# A minibinder on the strands and loops of a VOC domain

The surface we are looking at belongs to a VOC domain-containing protein. It combines a stretch of β-sheet, a flexible loop with neighbouring glycines, another loop carrying proline and leucines, and an acidic patch near the C-terminus. A 77-residue minibinder covers it, mostly with strands and loops of its own.

Here is the target: MDVEFQPGRNIAMKIPPHEHQNTVRFYRDVLRFTEMPATGGDDTPRFEFGDKVLWLDKVPGLSQAEIWLEVITNDIGEAAEYLKEQDCHRRDEIEPLPEGLKAFWISSPSNIIHLVASSDDT

And here is the starting binder: GKLTYKRVVVMNFLVLLAEEEGKKLVIIYNQNSERVRIAVKDDEGNYREDLKESDRELVRKGREVFERVFKIKLPPQ

Co-folded model of the target and the binder:
């Protein structure tokens, strides 16, 4: 079976705390995008962004906002081996992933963080 | 034995890691698709979704904790 990749639905904007409120107001009140309802236990604001979901994460310690992307694969183990063969850099240290979640972090060549996740969880 | 647990949020995933008497459970909920995946760690260290009858009480407790700490109702298995 050939390993396959496709875009995930999630875009996470990692935002320094001092910019977070104004950024939320920008999407909510200036652009007037559709805000998705909060779910229990997670108050992170999120907006419809075309066919994607835009998450506005408040992250202590950041000095500059970042965009983290999502890639979905049909085989997480084969994806990990394939990307290693392509000299793609694993970044699991940036945010520990729970044991049992079929996922890992990578950096693109331009140093943008991507979650690689199994389609089994989507 | 007393169930211990840890909650983790990764993008759209709500995750509960739970353990009781050396048995380990993970519950993964995708907020976008509203699908749940439940797995128990086997003796070889792999998380398996083909749950056994002996896992039933651990899973029941884990689901209860998940719904309480994340304040959501999980879909039926």
């Amino acid at each position: 079976m050939d390993v396959e990749f496709q875009p995930g639905r999630n875009i996470a904007m990692k935002i320094p705390p001092h910019e977070h409120q104004n950024t939320v107001r920008f999407y909510r009140d200036v652009l007037r995008f559709t805000e998705m309802p909060a779910t229990g236990g997670d108050d992170t604001p999120r907006f419809e962004f075309g066919d994607k979901v835009l998450w506005l994460d408040k992250v202590p310690g950041l000095s500059q906002a970042e965009i983290w992307l999502e890639v979905i694969t049909n085989d997480i183990g084969e994806a990990a081996e394939y990307l290693k063969e392509q000299d793609c850099h694993r970044r699991d240290e940036i945010e520990p992933l729970p044991e049992g979640l079929k996922a890992f972090w990578i950096s693109s060549p331009s140093n943008i963080i991507h979650l690689v996740a199994s389609s089994d969880d989507t | 034995g007393k169930l211990t647990y840890k909650r983790v949020v990764v993008m759209n995933f709500l995750v509960l890691l739970a353990e009781e008497e050396g048995k380990k459970l993970v519950i993964i909920y995708n907020q976008n698709s509203e699908r749940v995946r439940i797995a128990v760690k086997d003796d070889e260290g792999n998380y398996r979704e083909d749950l056994k009858e002996s896992d039933r009480e651990l899973v029941r407790k884990g689901r209860e904790v998940f719904e309480r700490v994340f304040k959501i109702k999980l879909p039926p298995q």

Every complex is a computer model, and every binding outcome is a prediction drawn from such models, not a measurement. Each trial mutates the best design so far, which we call the reference. Mutations are always in the binder.

## The central strands and their loops

Trial 1 pairs F13M with Y47M. The binder's F13, in strand 2, rests on target L101, A117 and D121, while Y47, in strand 5, lies against target E99 and G100. Relative to the reference, the pair makes an equivalent binder in the prediction, so we leave it behind. M13 keeps L101 and D121, and M47 keeps E99. Flexible methionines can apparently cover enough of what the rings covered.

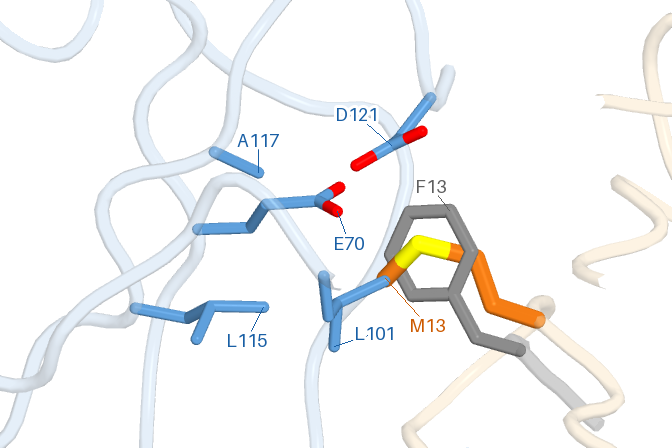
F13M near target L101, A117 and D121, with the old side chain gray, the new one orange and the target's residues blue. Each close-up shows one of several predicted models, with close polar atoms joined by dashes; only those that persist from model to model count as bonds in the text.

Trial 2 combines M11I, V26H and R37Y. The binder's loop residue M11 sits among target N10, W68, E70, W105 and L115, and V26 grazes E99 and G100. R37, in strand 4, hydrogen-bonds to the target's G100 backbone and forms a salt bridge with D121. For this variant, the interface is predicted to bind far worse. The model finds no convincing placement for the binder, so we cannot read new contacts or blame any one mutation.

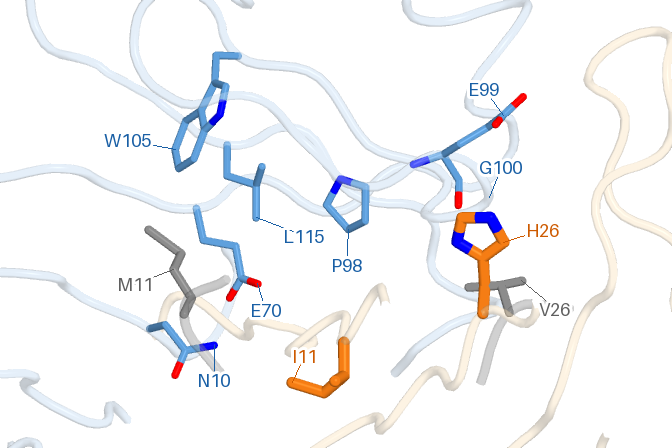
M11I and V26H, laid onto the earlier design's pose, near target N10, E99, G100 and W105.

Trial 3 is I72M, at a binder loop position that only brushes target G40. Predicted binding persists essentially unchanged, and the reference stays. The longer methionine does settle against G40, but a glycine probably offers too little surface to matter.

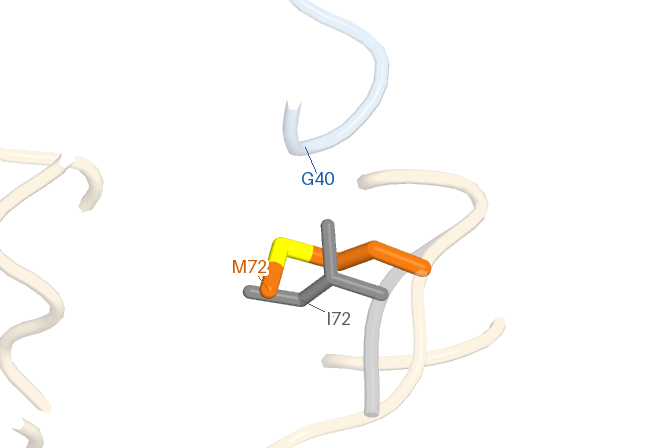
I72M beside target G40.

Trial 4 modifies the binder through N12P and F70W. Loop residue N12 hydrogen-bonds to and leans on target N10, and F70, in the helix, skims target G40 and G41. Predicted affinity rises, and this becomes the reference. P12 gives up the hydrogen bond but lies against target N10 and W55, while W70 meets G41 with a backbone-to-backbone hydrogen bond. The binder's M11 moves from target W105 and L115 toward W55 and D57, and its L14 reaches D42. Proline may stiffen the loop in a useful shape, though this trial alone cannot separate the two mutations.

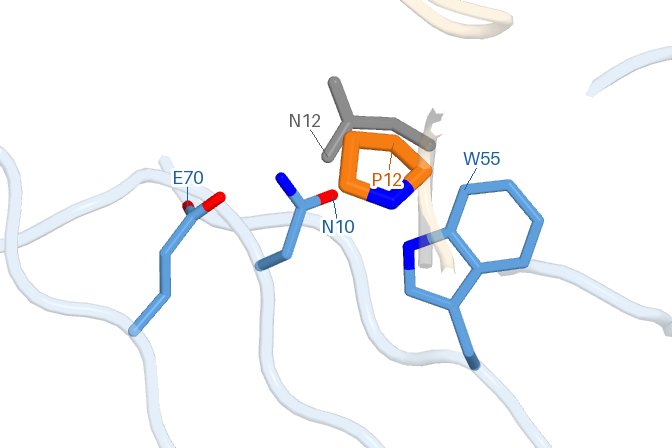
N12P with target N10, W55 and E70.

Trial 5, W70F, reverses the helix mutation, where tryptophan rests on target G41. The result is predicted to be about as good a binder, and W70 stays. Phenylalanine keeps both the packing and the backbone hydrogen bond, although binder L14 leaves target D42. That points to the proline as the main source of the preceding gain.

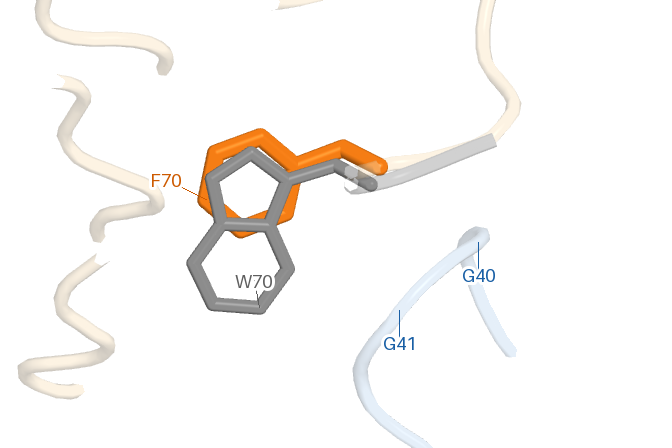
W70F beside target G40 and G41.

## Along the target's proline loop

Trial 6 is L17Q, in strand 2, where leucine lies on target P98. The modelled interface binds better, and we carry Q17 forward. Glutamine still covers P98, and the binder's Y47 gains a hydrogen bond to target E99. A polar side chain may suit this spot beside a charged residue, since it keeps the packing while tolerating water.

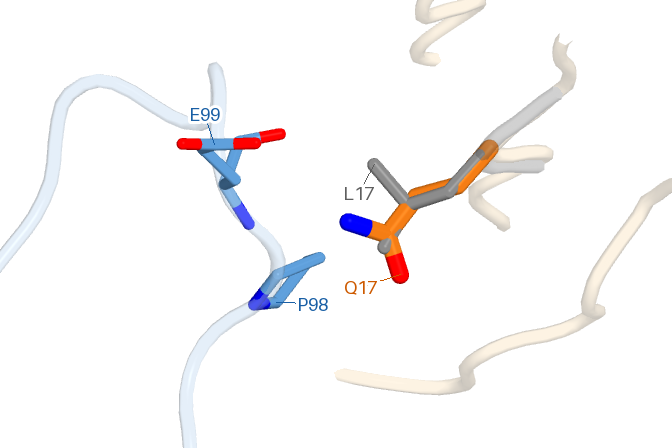
L17Q near target P98 and E99.

Trial 7 brings V26T, in strand 3, where valine sits against target G100. Computed binding is much as before, so valine remains. Threonine hydrogen-bonds to the backbone of target E99, apparently an even trade for the nonpolar contact.

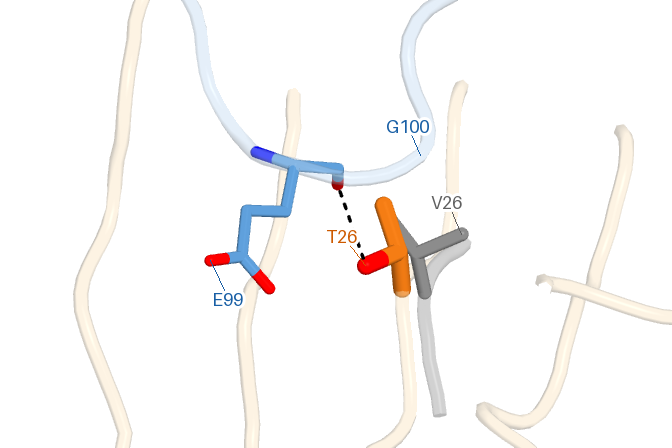
V26T next to target E99 and G100.

Trial 8 changes the same strand with I28V, at a residue touching target L101. Affinity is predicted to rise, and V28 joins the reference. Valine still meets L101, and now binder V10 reaches target L115 while binder F13 rests on A117. Removing one carbon plausibly lets the neighbouring hydrophobic side chains seat more closely.

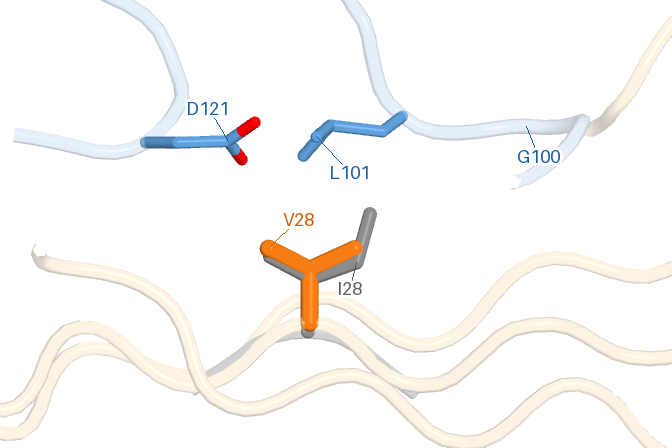
I28V with target G100, L101 and D121.

## The rim beside the glycine loop

Trial 9 is I72V, and in the current reference this isoleucine contacts target T39. The mutation gives an equivalent binder in the model and is not kept. Valine hardly reaches T39. With methionine also making little difference, this rim position seems to contribute little.

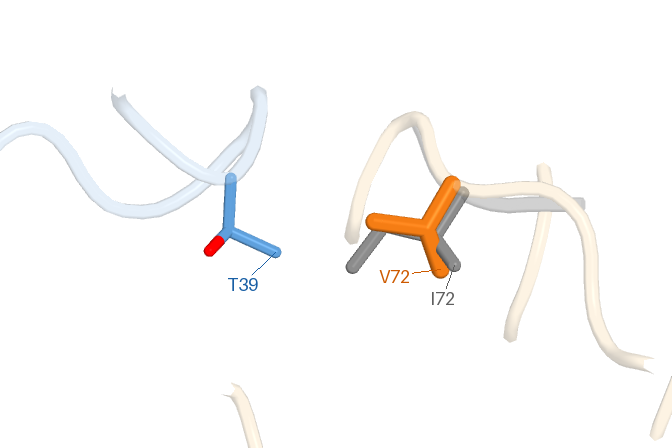
I72V near target T39.

Trial 10 brings together K2R, V8T and V9I. The binder's K2 has no lasting contact with the target, while in strand 1, V8 lies on target P98 and V9 just grazes D42. This interface is predicted to bind better, and all three mutations enter the reference. R2 stays clear of the target, T8 keeps P98, and I9 now rests against D42. Isoleucine's extra reach is a possible explanation, but none of the three is tested alone.

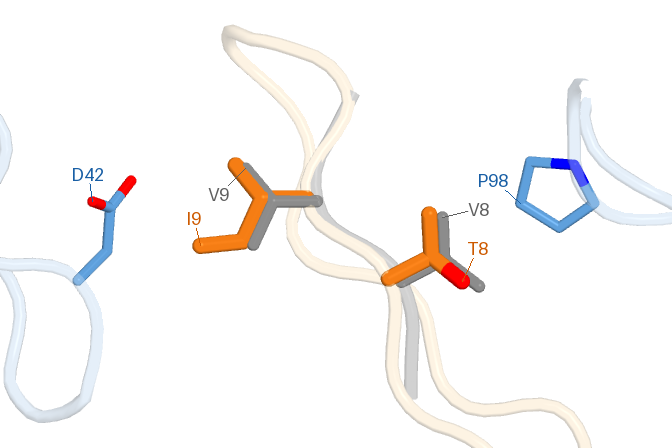
V8T and V9I with target D42 and P98.

## The acidic patch and its hydrophobic neighbours

Trial 11 combines F13M, N30F and R37Q. Binder F13 covers target L101, A117 and D121, and N30, in strand 3, hydrogen-bonds to the D121 backbone. R37 still links the target's G100 backbone to D121, while lying against the like-charged K102. Predicted binding deteriorates sharply, and the reference holds. M13 retains only L101, F30 touches D121 without the hydrogen bond, and Q37 scarcely reaches it. Since F13M was tolerated earlier, suspicion falls on the lost polar contacts at positions 30 and 37.

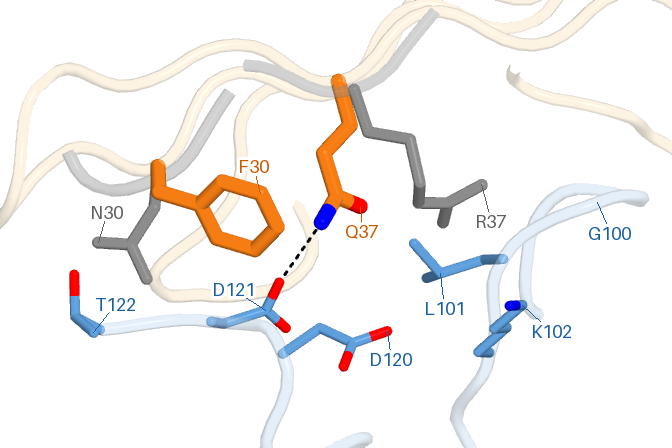
R37Q and N30F near target G100, K102 and D121.

Trial 12 makes R35Q, R37L and K71R. Binder R35, in strand 4, hydrogen-bonds to the target's D120 backbone and lies along D120 and D121. R37 holds its salt bridge, and loop residue K71 touches target G40. Predicted affinity falls a long way, and we keep none of them. Q35 only skims target T122, L37 lies against D120, and R71 largely leaves G40. Stripping both arginines from an acidic patch is a likely cause, though their shares are unknown here.

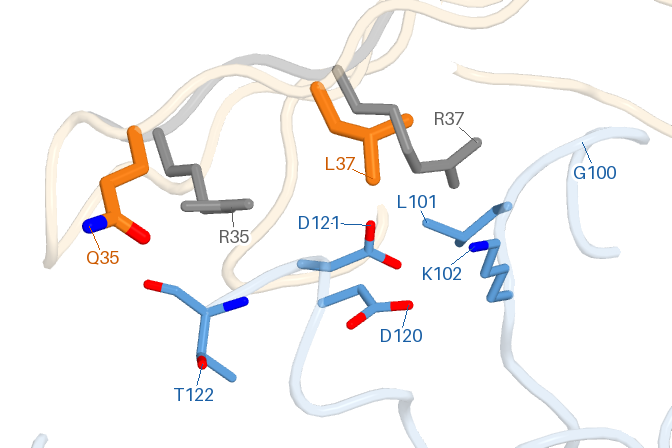
R37L and R35Q around target D120, D121 and T122.

Trial 13 is R37E alone, replacing the arginine that bridges target G100 and D121. It makes a far poorer binder by prediction, so R37 stays. Glutamate finds no stable partner, even with target K102 nearby, and binder F13, N30 and R35 also lose contacts with the acidic patch. Repulsion from D121 probably contributes. But every variant lacking R37 fares badly, including those with neutral replacements, which suggests that arginine's own reach, charge and hydrogen bonding matter.

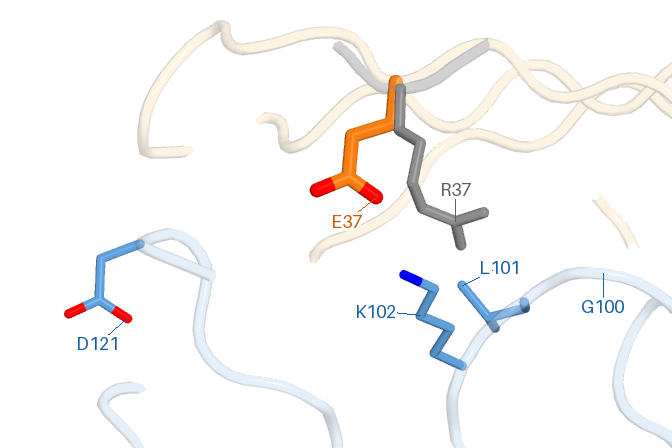
R37E with target G100, K102 and D121.

Trial 14 pairs V10I with R35Q. Binder V10 nestles among target L97, P98, L101 and L115, and R35 lies on D120 and D121. The interface is predicted to bind no differently, and the reference is unchanged. I10 keeps valine's partners and adds target E95, while Q35 shifts to T122. Unless the two effects cancel, R35 is much more dispensable than R37.

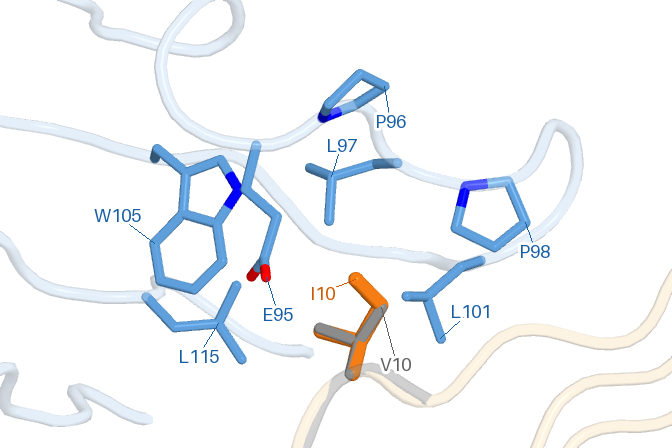
V10I among target E95, L97, P98, L101 and L115.

Trial 15 joins I9V and N30L. Binder I9 touches target D42, and N30 hydrogen-bonds to the D121 backbone. Modelled binding deteriorates greatly, and we set the variant aside. V9 now only grazes target D42 and E95, and L30 touches D121 but cannot form the side-chain hydrogen bond. The binder's V10 and F13 also lose target L115 and A117. Earlier references managed with V9, so N30L is the likelier culprit, although it is not isolated.

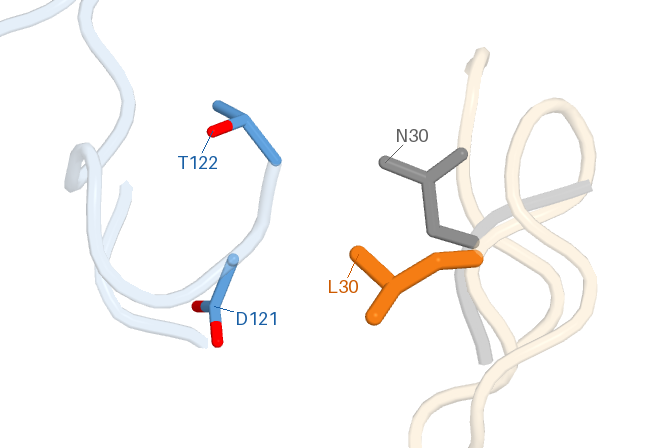
N30L beside target D121 and T122.

Trial 16 is E49S, at a binder loop residue that forms a salt bridge with target K102. Predicted affinity holds steady, and E49 remains. Serine makes no persistent contact, so the bridge seems to be worth little, perhaps because water competes for both charges.

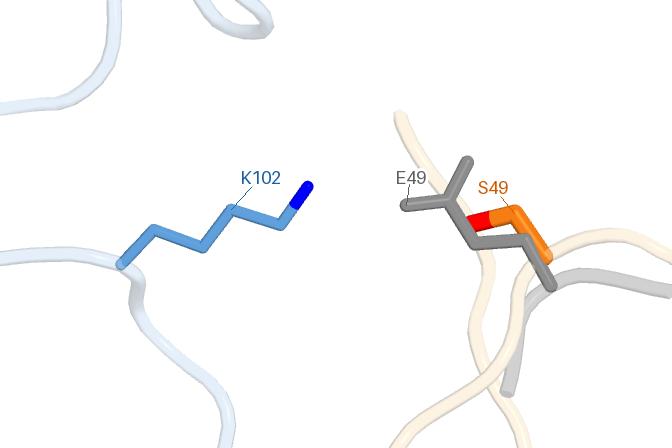
E49S near target K102.

Trial 17 is F13I, replacing the ring that spans target L101, A117 and D121. This is predicted to make a much poorer binder, and we retain F13. Isoleucine holds on to D121 alone, the binder shifts on the target, and its V10 loses target P98 and L115. Methionine was tolerated here in the first trial, so aromaticity seems less important than reach, which a short, β-branched side chain lacks.

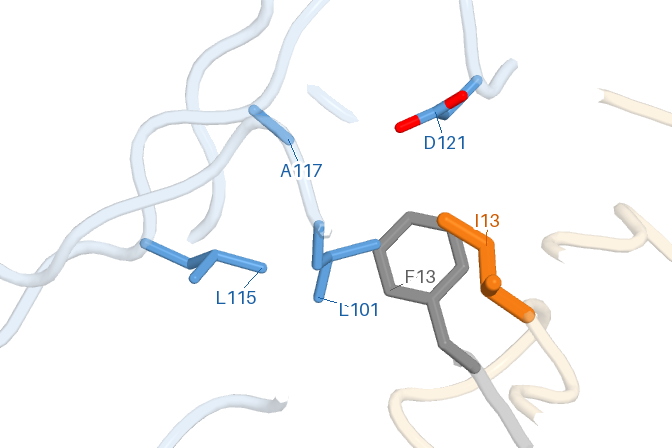
F13I with target L101, L115, A117 and D121.

## The glycine loop and the sheet beside it

Trial 18 is V69I, in the binder's helix, where valine has no regular contact with the target. The computed interface binds about the same, and the reference stands. Isoleucine merely brushes target G41, presumably too lightly to count.

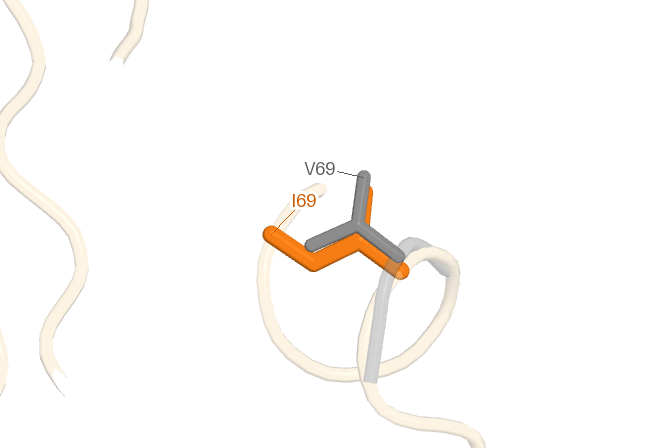
V69I, with no target residue close enough to be drawn.

Trial 19 is Q31Y. This binder loop glutamine hydrogen-bonds to target T39 and D42, lies against both and W55, and bonds to R46 through its backbone. Predicted binding deteriorates severely, so Q31 stays. Tyrosine makes hydrogen bonds of its own with target T39 and R46 and still touches W55, but it loses D42. Meanwhile, binder M11 leaves target T44 and binder W70 loses its packing on G41. The bulky ring probably disturbs the fit around it, at a cost its new bonds cannot repay.

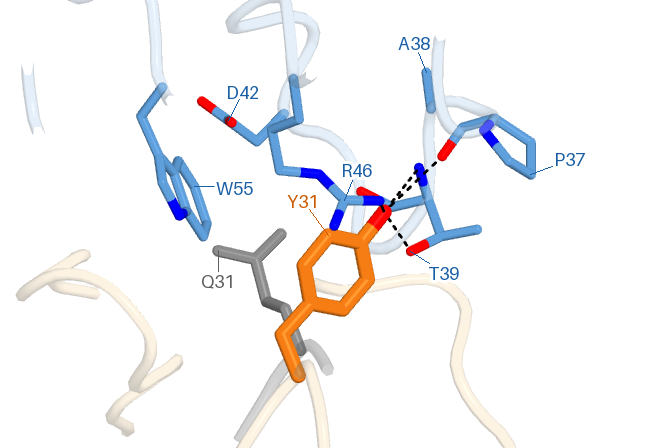
Q31Y among target T39, D42, R46 and W55.

## What this surface asks of a binder

The best design is the reference from trial 10, carrying K2R, V8T, V9I, N12P, L17Q, I28V and F70W. It is predicted to bind far better than the start, with a confidently modelled interface.

Its sequence is: GRLTYKRTIVMPFLVLQAEEEGKKLVIVYNQNSERVRIAVKDDEGNYREDLKESDRELVRKGREVFERVWKIKLPPQ

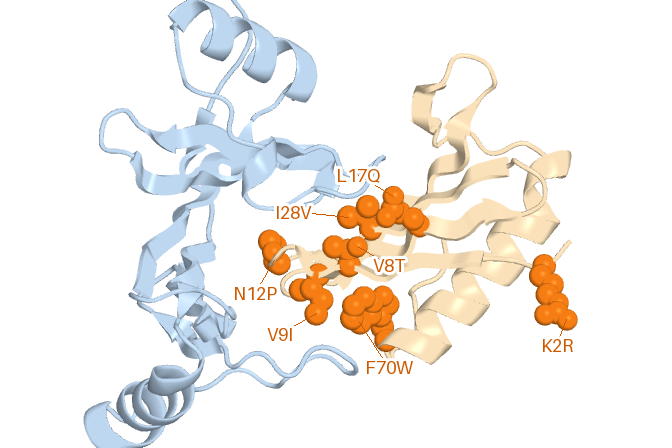
The whole final complex, with the target pale blue, the binder pale orange and the side chains that differ from the start as orange spheres.

The predictions favor a closely fitted hydrophobic centre over target L97, P98, L101, L115 and A117. In the binder, that means valine or isoleucine at 10, a far-reaching side chain such as phenylalanine at 13, and the smaller valine at 28. Glutamine at 17 is preferred to leucine beside target P98.

Around that centre, they favor specific polar partners. The clearest is binder R37, linking target G100 and D121, with less direct support for N30 on the D121 backbone. On the other side, binder Q31 fits target T39, D42 and R46, and a proline at 12 appears to suit the loop that lies over target N10 and W55.

The changes to avoid, by these predictions, are replacing R37, putting isoleucine at 13 or tyrosine at 31, and probably making position 30 hydrophobic. Binder positions 49, 69 and 72 tolerate the mutations tried, and either aromatic ring serves at 70, so adding contacts at the rim is expected to matter less than preserving the fit at the centre.